Client: What are we starting from?

Consultant: The target is an M15 family metallopeptidase from Actinomycetes: MTVTHLDFTGTPRTGRLVVRDDVAQAVADVFRDLYAQRFPVERIEPVEAYGGSDDASMAANNTSAFNCRATTGGTGFSEHSYGTAIDLDPVQNPYVRGTTVLPEAGRAHLERTPAPGRVLAGDPVVEAFAARGFSWGGTWRTLKDYQHFSLSGG

The starting design is a 94-residue minibinder: REVSDEEYERVAREAIREHGGERLANGEYDEDTRALLEGMRKVRIDKDTPFDEMMFEVIDLMGVTSFDEIGRLARRFGPILRRFYEELKALIAQ

This is the structural model for those sequences.
């Protein structure tokens, strides 16, 4: 799917996300809200542009989608149950566990105070995702994944 | 209600058997599946724990530190971890 976003200079860009059909409208609505908020998103490119490397994608501050595949037809799980996740501005919103910070450039963003592209508790970004059933990894207890928004429910 | 260590073990083994039963020629699970079981034994959740939180904790307990490996394991073991999560949530709700 195609999305419109503002980059960190305030320039409109067209990006691409690969998501399942059954979540595409919810994702479109989220990115429409983020654009209206003027929330900066550096780039939105398929991971194939990075040779399929999530490490390379996140180091480039790429916003991307993760989709879980059904593994067997008889498991009792639907593709929706395995969820879609969006990883938003990974440099400003690092994965943090103990002393591990991914991507490494995210070390400049460990202090969770307001700045362009940082996702904070209670922000309109978090509310936009929550309105479409996505939960935020910034509330996790044993590790923090500030970039991570997952449609996995409880 | 609290879910016992024995219940975690049972639910973990059932989820692996039902969804991930890739066995080596000698009948044993491969190294990644055995590491998954160890992580599933250690993780603890409550009624408010979202699935992805539990999944990333289990994968972290498997000892990986790159997004490429996190993504690979999440794609491979996502169905097993979903089954494990759903059963634990059902037990918690009793």
């Amino acid at each position: 799917m195609t999305v419109t976003h503002l980059d960190f200079t305030g320039t409109p860009r067209t990006g691409r996300l690969v998501v399942r059909d059954d979540v595409a409208q919810a994702v479109a609505d989220v990115f429409r809200d983020l654009y209206a908020q003027r929330f900066p998103v550096e780039r939105i490119e398929p991971v194939e542009a990075y040779g399929g490397s999530d490490d390379a994608s996140m180091a480039a501050n790429n916003t991307s989608a993760f989709n879980c595949r059904a593994t067997t037809g008889g498991t009792g799980f639907s593709e929706h149950s395995y969820g879609t996740a969006i990883d938003l501005d990974p440099v400003q919103n690092p994965y943090v566990r103990g002393t591990t910070v991914l991507p490494e450039a995210g070390r400049a963003h460990l202090e969770r105070t307001p700045a362009p592209g940082r996702v904070l508790a209670g922000d309109p970004v978090v509310e936009a995702f929550a309105a479409r059933g996505f939960s935020w990894g910034g509330t996790w207890r044993t590790l923090k994944d500030y970039q991570h928004f997952s449609l996995s429910g409880g | 209600r609290e879910v016992s260590d024995e219940e975690y073990e049972r639910v973990a083994r059932e989820a692996i058997r039902e969804h991930g039963g890739e066995r080596l020629a000698n009948g044993e699970y491969d190294e990644d599946t055995r590491a998954l079981l160890e992580g599933m034994r250690k993780v603890r959740i409550d009624k408010d724990t979202p699935f992805d939180e539990m999944m990333f904790e289990v994968i972290d307990l498997m000892g990986v530190t790159s997004f490429d490996e996190i993504g690979r394991l999440a794609r491979r073991f996502g169905p097993i971890l979903r089954r494990f999560y759903e059963e634990l949530k059902a037990l918690i709700a009793q």

Its helix 3 lies against the target's W140, H148 and R97, with the preceding loop reaching target R141. Helix 4 meets the target's D54, D55, M58, F66 and Y95. All structures and binding effects here are computed from modelled interfaces, not measured.

Client: What does D60I do in the first round?

Consultant: It is predicted to impair binding. In helix 3, D60 forms a salt bridge with target R97. Isoleucine rests against R97 and neighboring Y95 but cannot pair with a charge. Binder E57 takes over the bridge and gives up its hydrogen bond to target T142, apparently a poor trade. D60 stays.

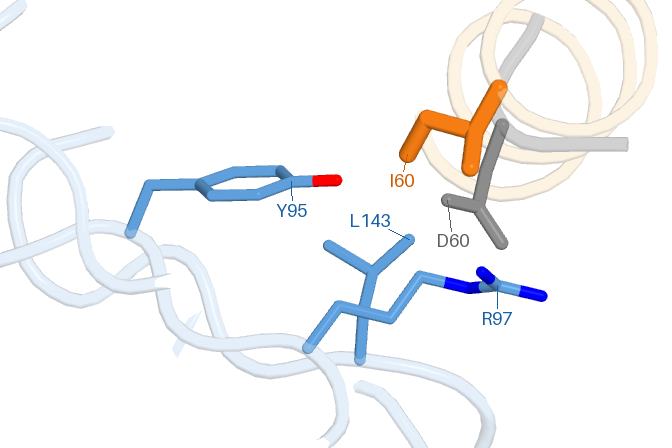
D60I near target Y95, R97 and L143, with the old side chain gray, the new one orange and target residues blue. Only one of the repeated predictions is pictured each time, with dashes for its possible hydrogen bonds; only those that persist from model to model count as bonds in the text.

Client: And D52K, in the same helix?

Consultant: Predicted affinity falls sharply. D52 sits against target W140 and hydrogen-bonds to H148 and S150. With lysine, no reliable pose emerges. A long, positive side chain probably cannot replace a short acceptor there.

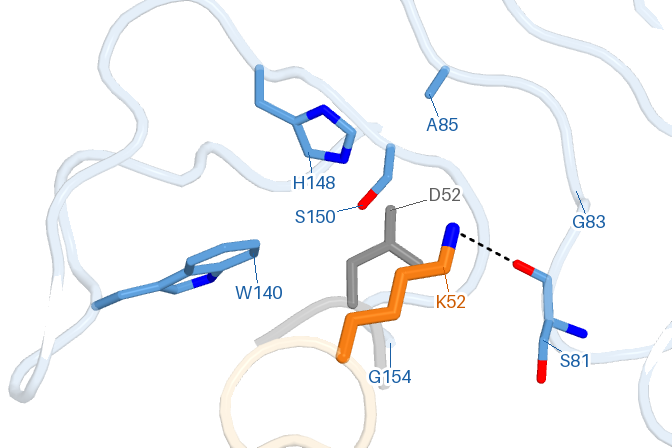
D52K with target residues including W140, H148 and S150.

Client: What about E53R next door?

Consultant: That is predicted to be severely damaging. E53 lies on target W140 and holds R141 through a salt bridge and a backbone hydrogen bond. Arginine would put like charges together, which may be why the binder finds no dependable placement. The starting design remains the current lead.

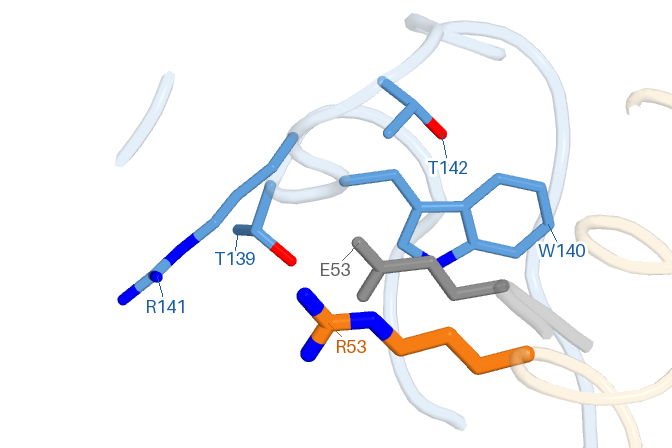
E53R beside target T139, W140, R141 and T142.

Client: How does G71K fare in helix 4?

Consultant: It is predicted to improve binding. Glycine only grazes target D54, whereas lysine lies along D54 and F66 and forms a salt bridge with D87. It seems to fill vacant space while bringing positive charge to an acidic patch. G71K joins the current lead.

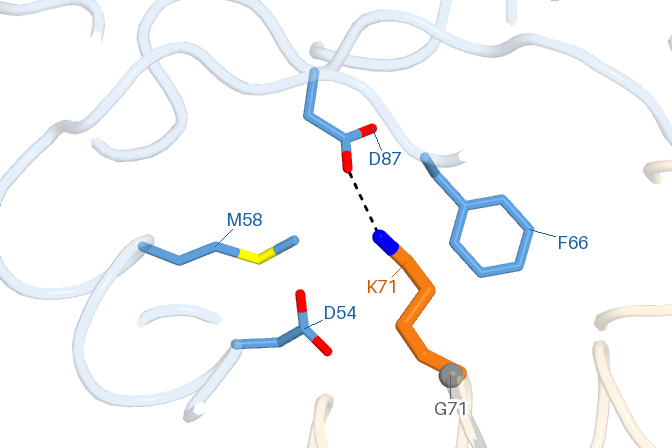
G71K among target D54, M58, F66 and D87.

Client: Back in helix 3, what about F56V?

Consultant: It is computed to be unfavorable. F56 rests against target W140 and H148. Valine touches Y95, W140 and L143 but leaves H148, and binder E53 loses its hydrogen bonds to target T142. The phenyl ring likely fits this aromatic surface better, and it stays.

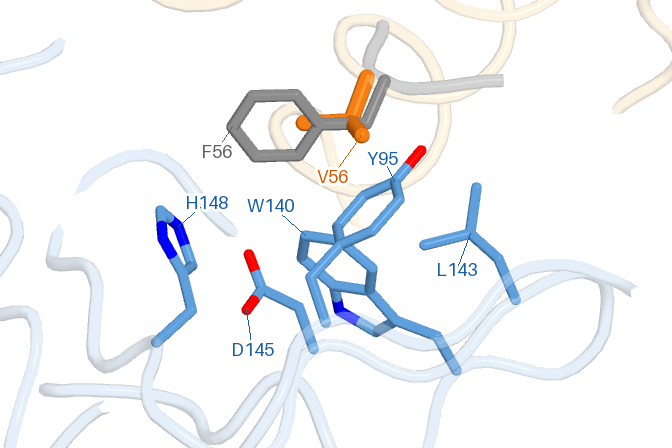
F56V with target Y95, W140, L143, D145 and H148.

Client: What happens with F67M?

Consultant: Predicted affinity rises, and the current lead takes the mutation. Both side chains at this helix 4 position contact target D54, M58, Y95 and L102, and the backbone hydrogen bond to D55 persists. Binder P50 newly touches target G153. Flexible methionine may settle in more comfortably, but the contacts offer no clear explanation.

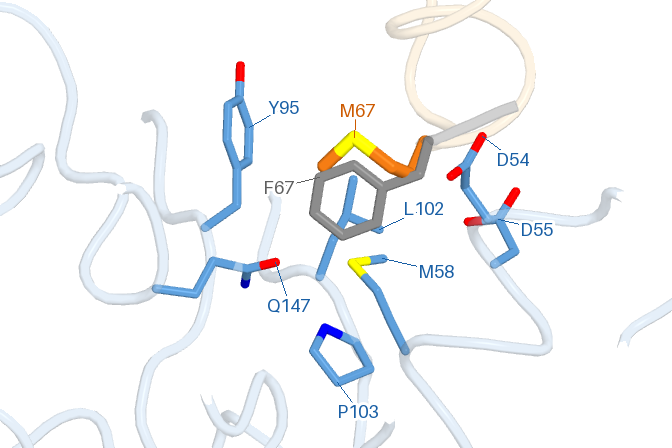
F67M with target residues including D54, M58, Y95 and L102.

Client: And H19K/G78F together?

Consultant: The pair is predicted to be advantageous, and both are carried forward. In helix 1, H19 has no lasting target contact, and lysine merely brushes target T72. In helix 4, G78 hardly reaches target Y82, while phenylalanine covers C68, R69, A70 and G83. Binder D52 also settles against target H148, though P50 leaves G153. The ring's added surface is a plausible cause, but this round cannot separate the mutations.

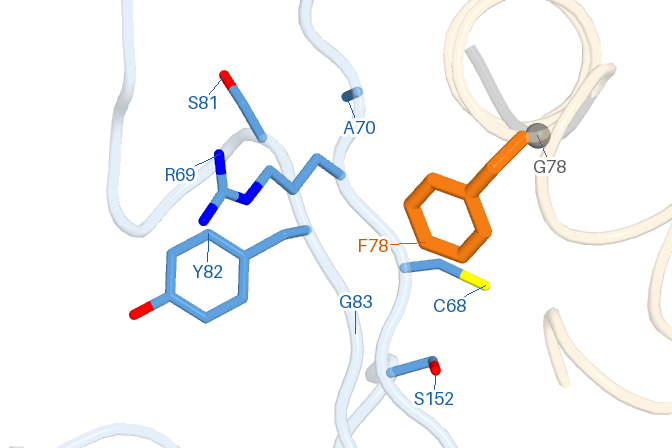
G78F with target residues including C68, R69, A70, Y82 and G83.

Client: What does E31P do in helix 2?

Consultant: It is predicted to be tolerated, with essentially no change. Neither residue makes steady contact with the target. Proline can strain a helix, but no cost shows here. The current lead keeps E31.

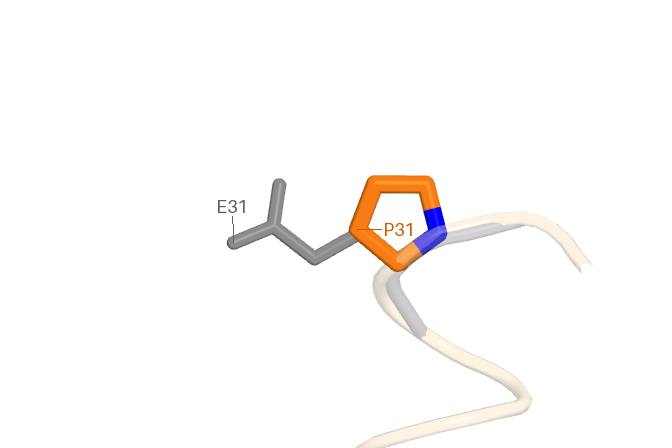
E31P, with no target residue close enough to draw.

Client: How about D48Q/F78L?

Consultant: This combination is computed to be unfavorable and is dropped. Loop position 48 only skims target R141 with either residue. Leucine at 78 keeps target C68 but loses R69, A70 and G83, and binder F51, D52 and A74 also shed packing contacts. The smaller side chain may be responsible, although removing a negative charge near R141 could contribute.

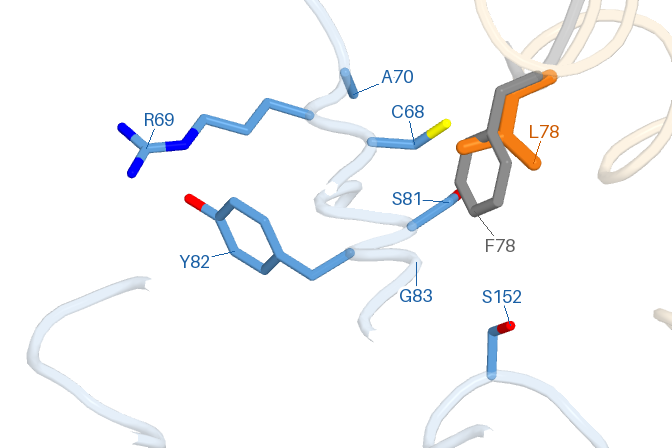
F78L with target residues including C68, R69, A70 and G83.

Client: And D32E?

Consultant: Predicted affinity holds about level. This helix 2 position has no regular partner on the target before or after, so lengthening the acid probably changes little. D32 remains.

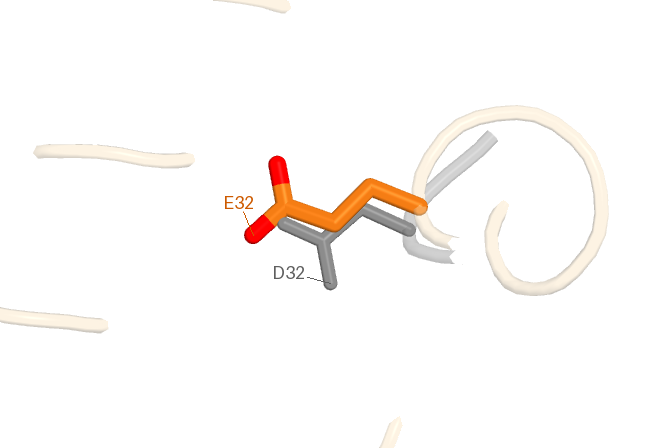
D32E, with no target residue within drawing range.

Client: What does E53R do on the current lead?

Consultant: It is predicted to impair binding greatly. Here E53 lies on target W140 and hydrogen-bonds to the R141 backbone and to T142. Arginine keeps none of that, and the binder shifts: its D46 and T49 release target R141, and its F51 leaves S152. Both backgrounds suggest this spot suits an acceptor over a positive donor, so E53 stays.

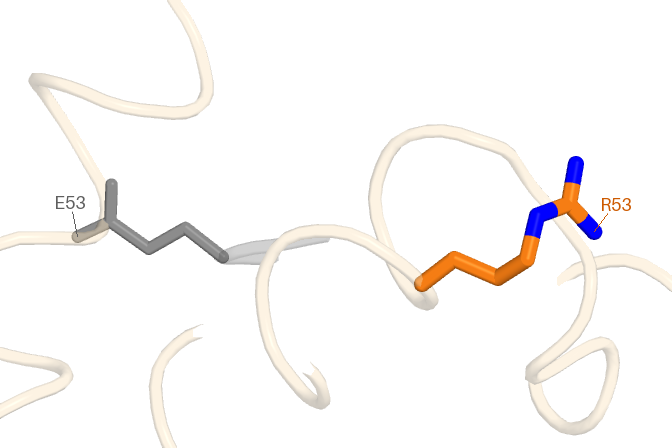
E53R, with the old binder laid onto the new pose and no target residue close enough to draw.

Client: What about D52T/F56Y?

Consultant: Predicted affinity falls, so neither is kept. In the current lead, D52 hydrogen-bonds to target H148, S150 and S152; threonine retains only the S150 bond. Tyrosine at 56, like valine earlier, touches target Y95, W140 and L143 but leaves H148. Both mutations give up that histidine, and either could account for the decline.

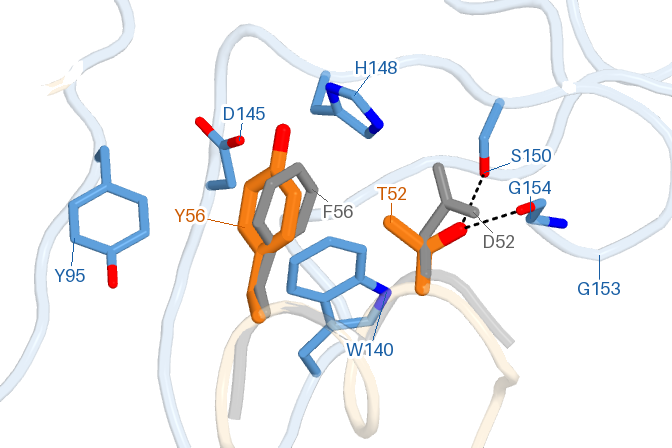
D52T/F56Y with target residues including Y95, W140, H148 and S150.

Client: And D52S/K71R?

Consultant: Together they are predicted to be damaging, and the current lead stands. Serine keeps target W140 and S150 but loses H148 and S152. Arginine at 71 preserves lysine's contacts and adds a salt bridge to target D54. That makes the loss of the aspartate the likelier cause, though neither mutation appears alone.

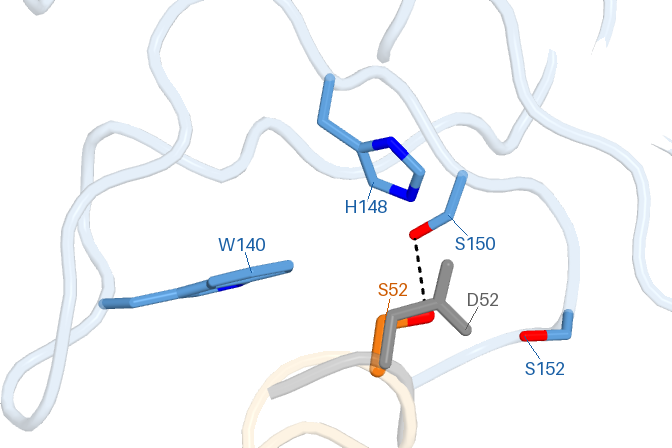
D52S beside target W140, H148, S150 and S152.

Client: How does D52E/I70F turn out?

Consultant: It is computed to be strongly unfavorable and is discarded. Glutamate keeps the charge and the hydrogen bond to target H148, but loses the bonds to S150 and S152. In helix 4, I70 touches target Y95, while phenylalanine finds no steady partner. Binder F56 gains contacts, but M67 leaves target L102. Extra length at 52, extra bulk at 70, or both may upset the fit.

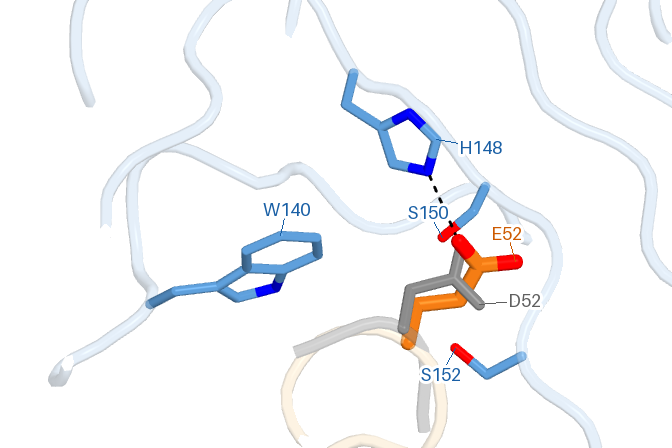
D52E beside target W140, H148, S150 and S152.

Client: What about F78Q?

Consultant: It is predicted to impair binding. Of the ring's target partners, glutamine keeps only C68. Binder R82 also loses its hydrogen bond to the target's S152 backbone, and binder Y85 stops packing against G154. This lone mutation supports the inference that position 78 benefits from a broad ring.

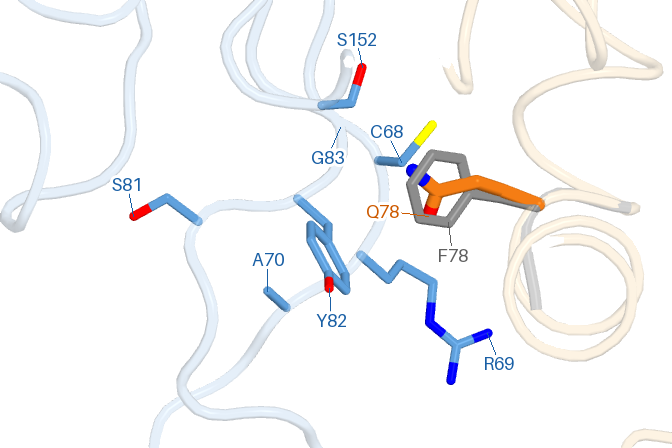
F78Q with target residues including C68, R69, A70 and G83.

Client: Which design comes out best overall?

Consultant: The one carrying H19K/F67M/G71K/G78F, with a confidently modelled interface and far better predicted binding than the start: REVSDEEYERVAREAIREKGGERLANGEYDEDTRALLEGMRKVRIDKDTPFDEMMFEVIDLMGVTSMDEIKRLARRFFPILRRFYEELKALIAQ

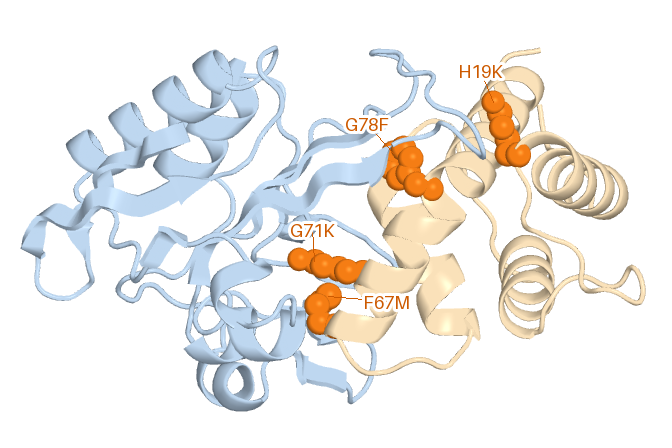
The final complex, with the target pale blue, the binder pale orange and side chains that differ from the start as orange spheres.

Client: So what does this target want from a binder?

Consultant: The predictions favor an interface carried by helices 3 and 4. Helix 3 does best with acids around a phenyl ring: D52 for the target's H148, S150 and S152, E53 for its R141 and T142, D60 for its R97, and F56 against its W140 and H148.

In helix 4, they favor flexible, hydrophobic M67 by target M58 and L102, positive K71 reaching target D87, and aromatic F78 across target C68 to A70. Binder I70 is worth keeping against target Y95, though it changes only within a pair. Binder positions 31 and 32 seem to matter little, and K19's contribution is unresolved.

Above all, the predictions argue against positive charge at binder positions 52 and 53. They also discourage a hydrophobic replacement for D60 and smaller side chains at 56 or 78. Even conservative swaps of D52 deserve caution, since every pair containing one lowers predicted affinity.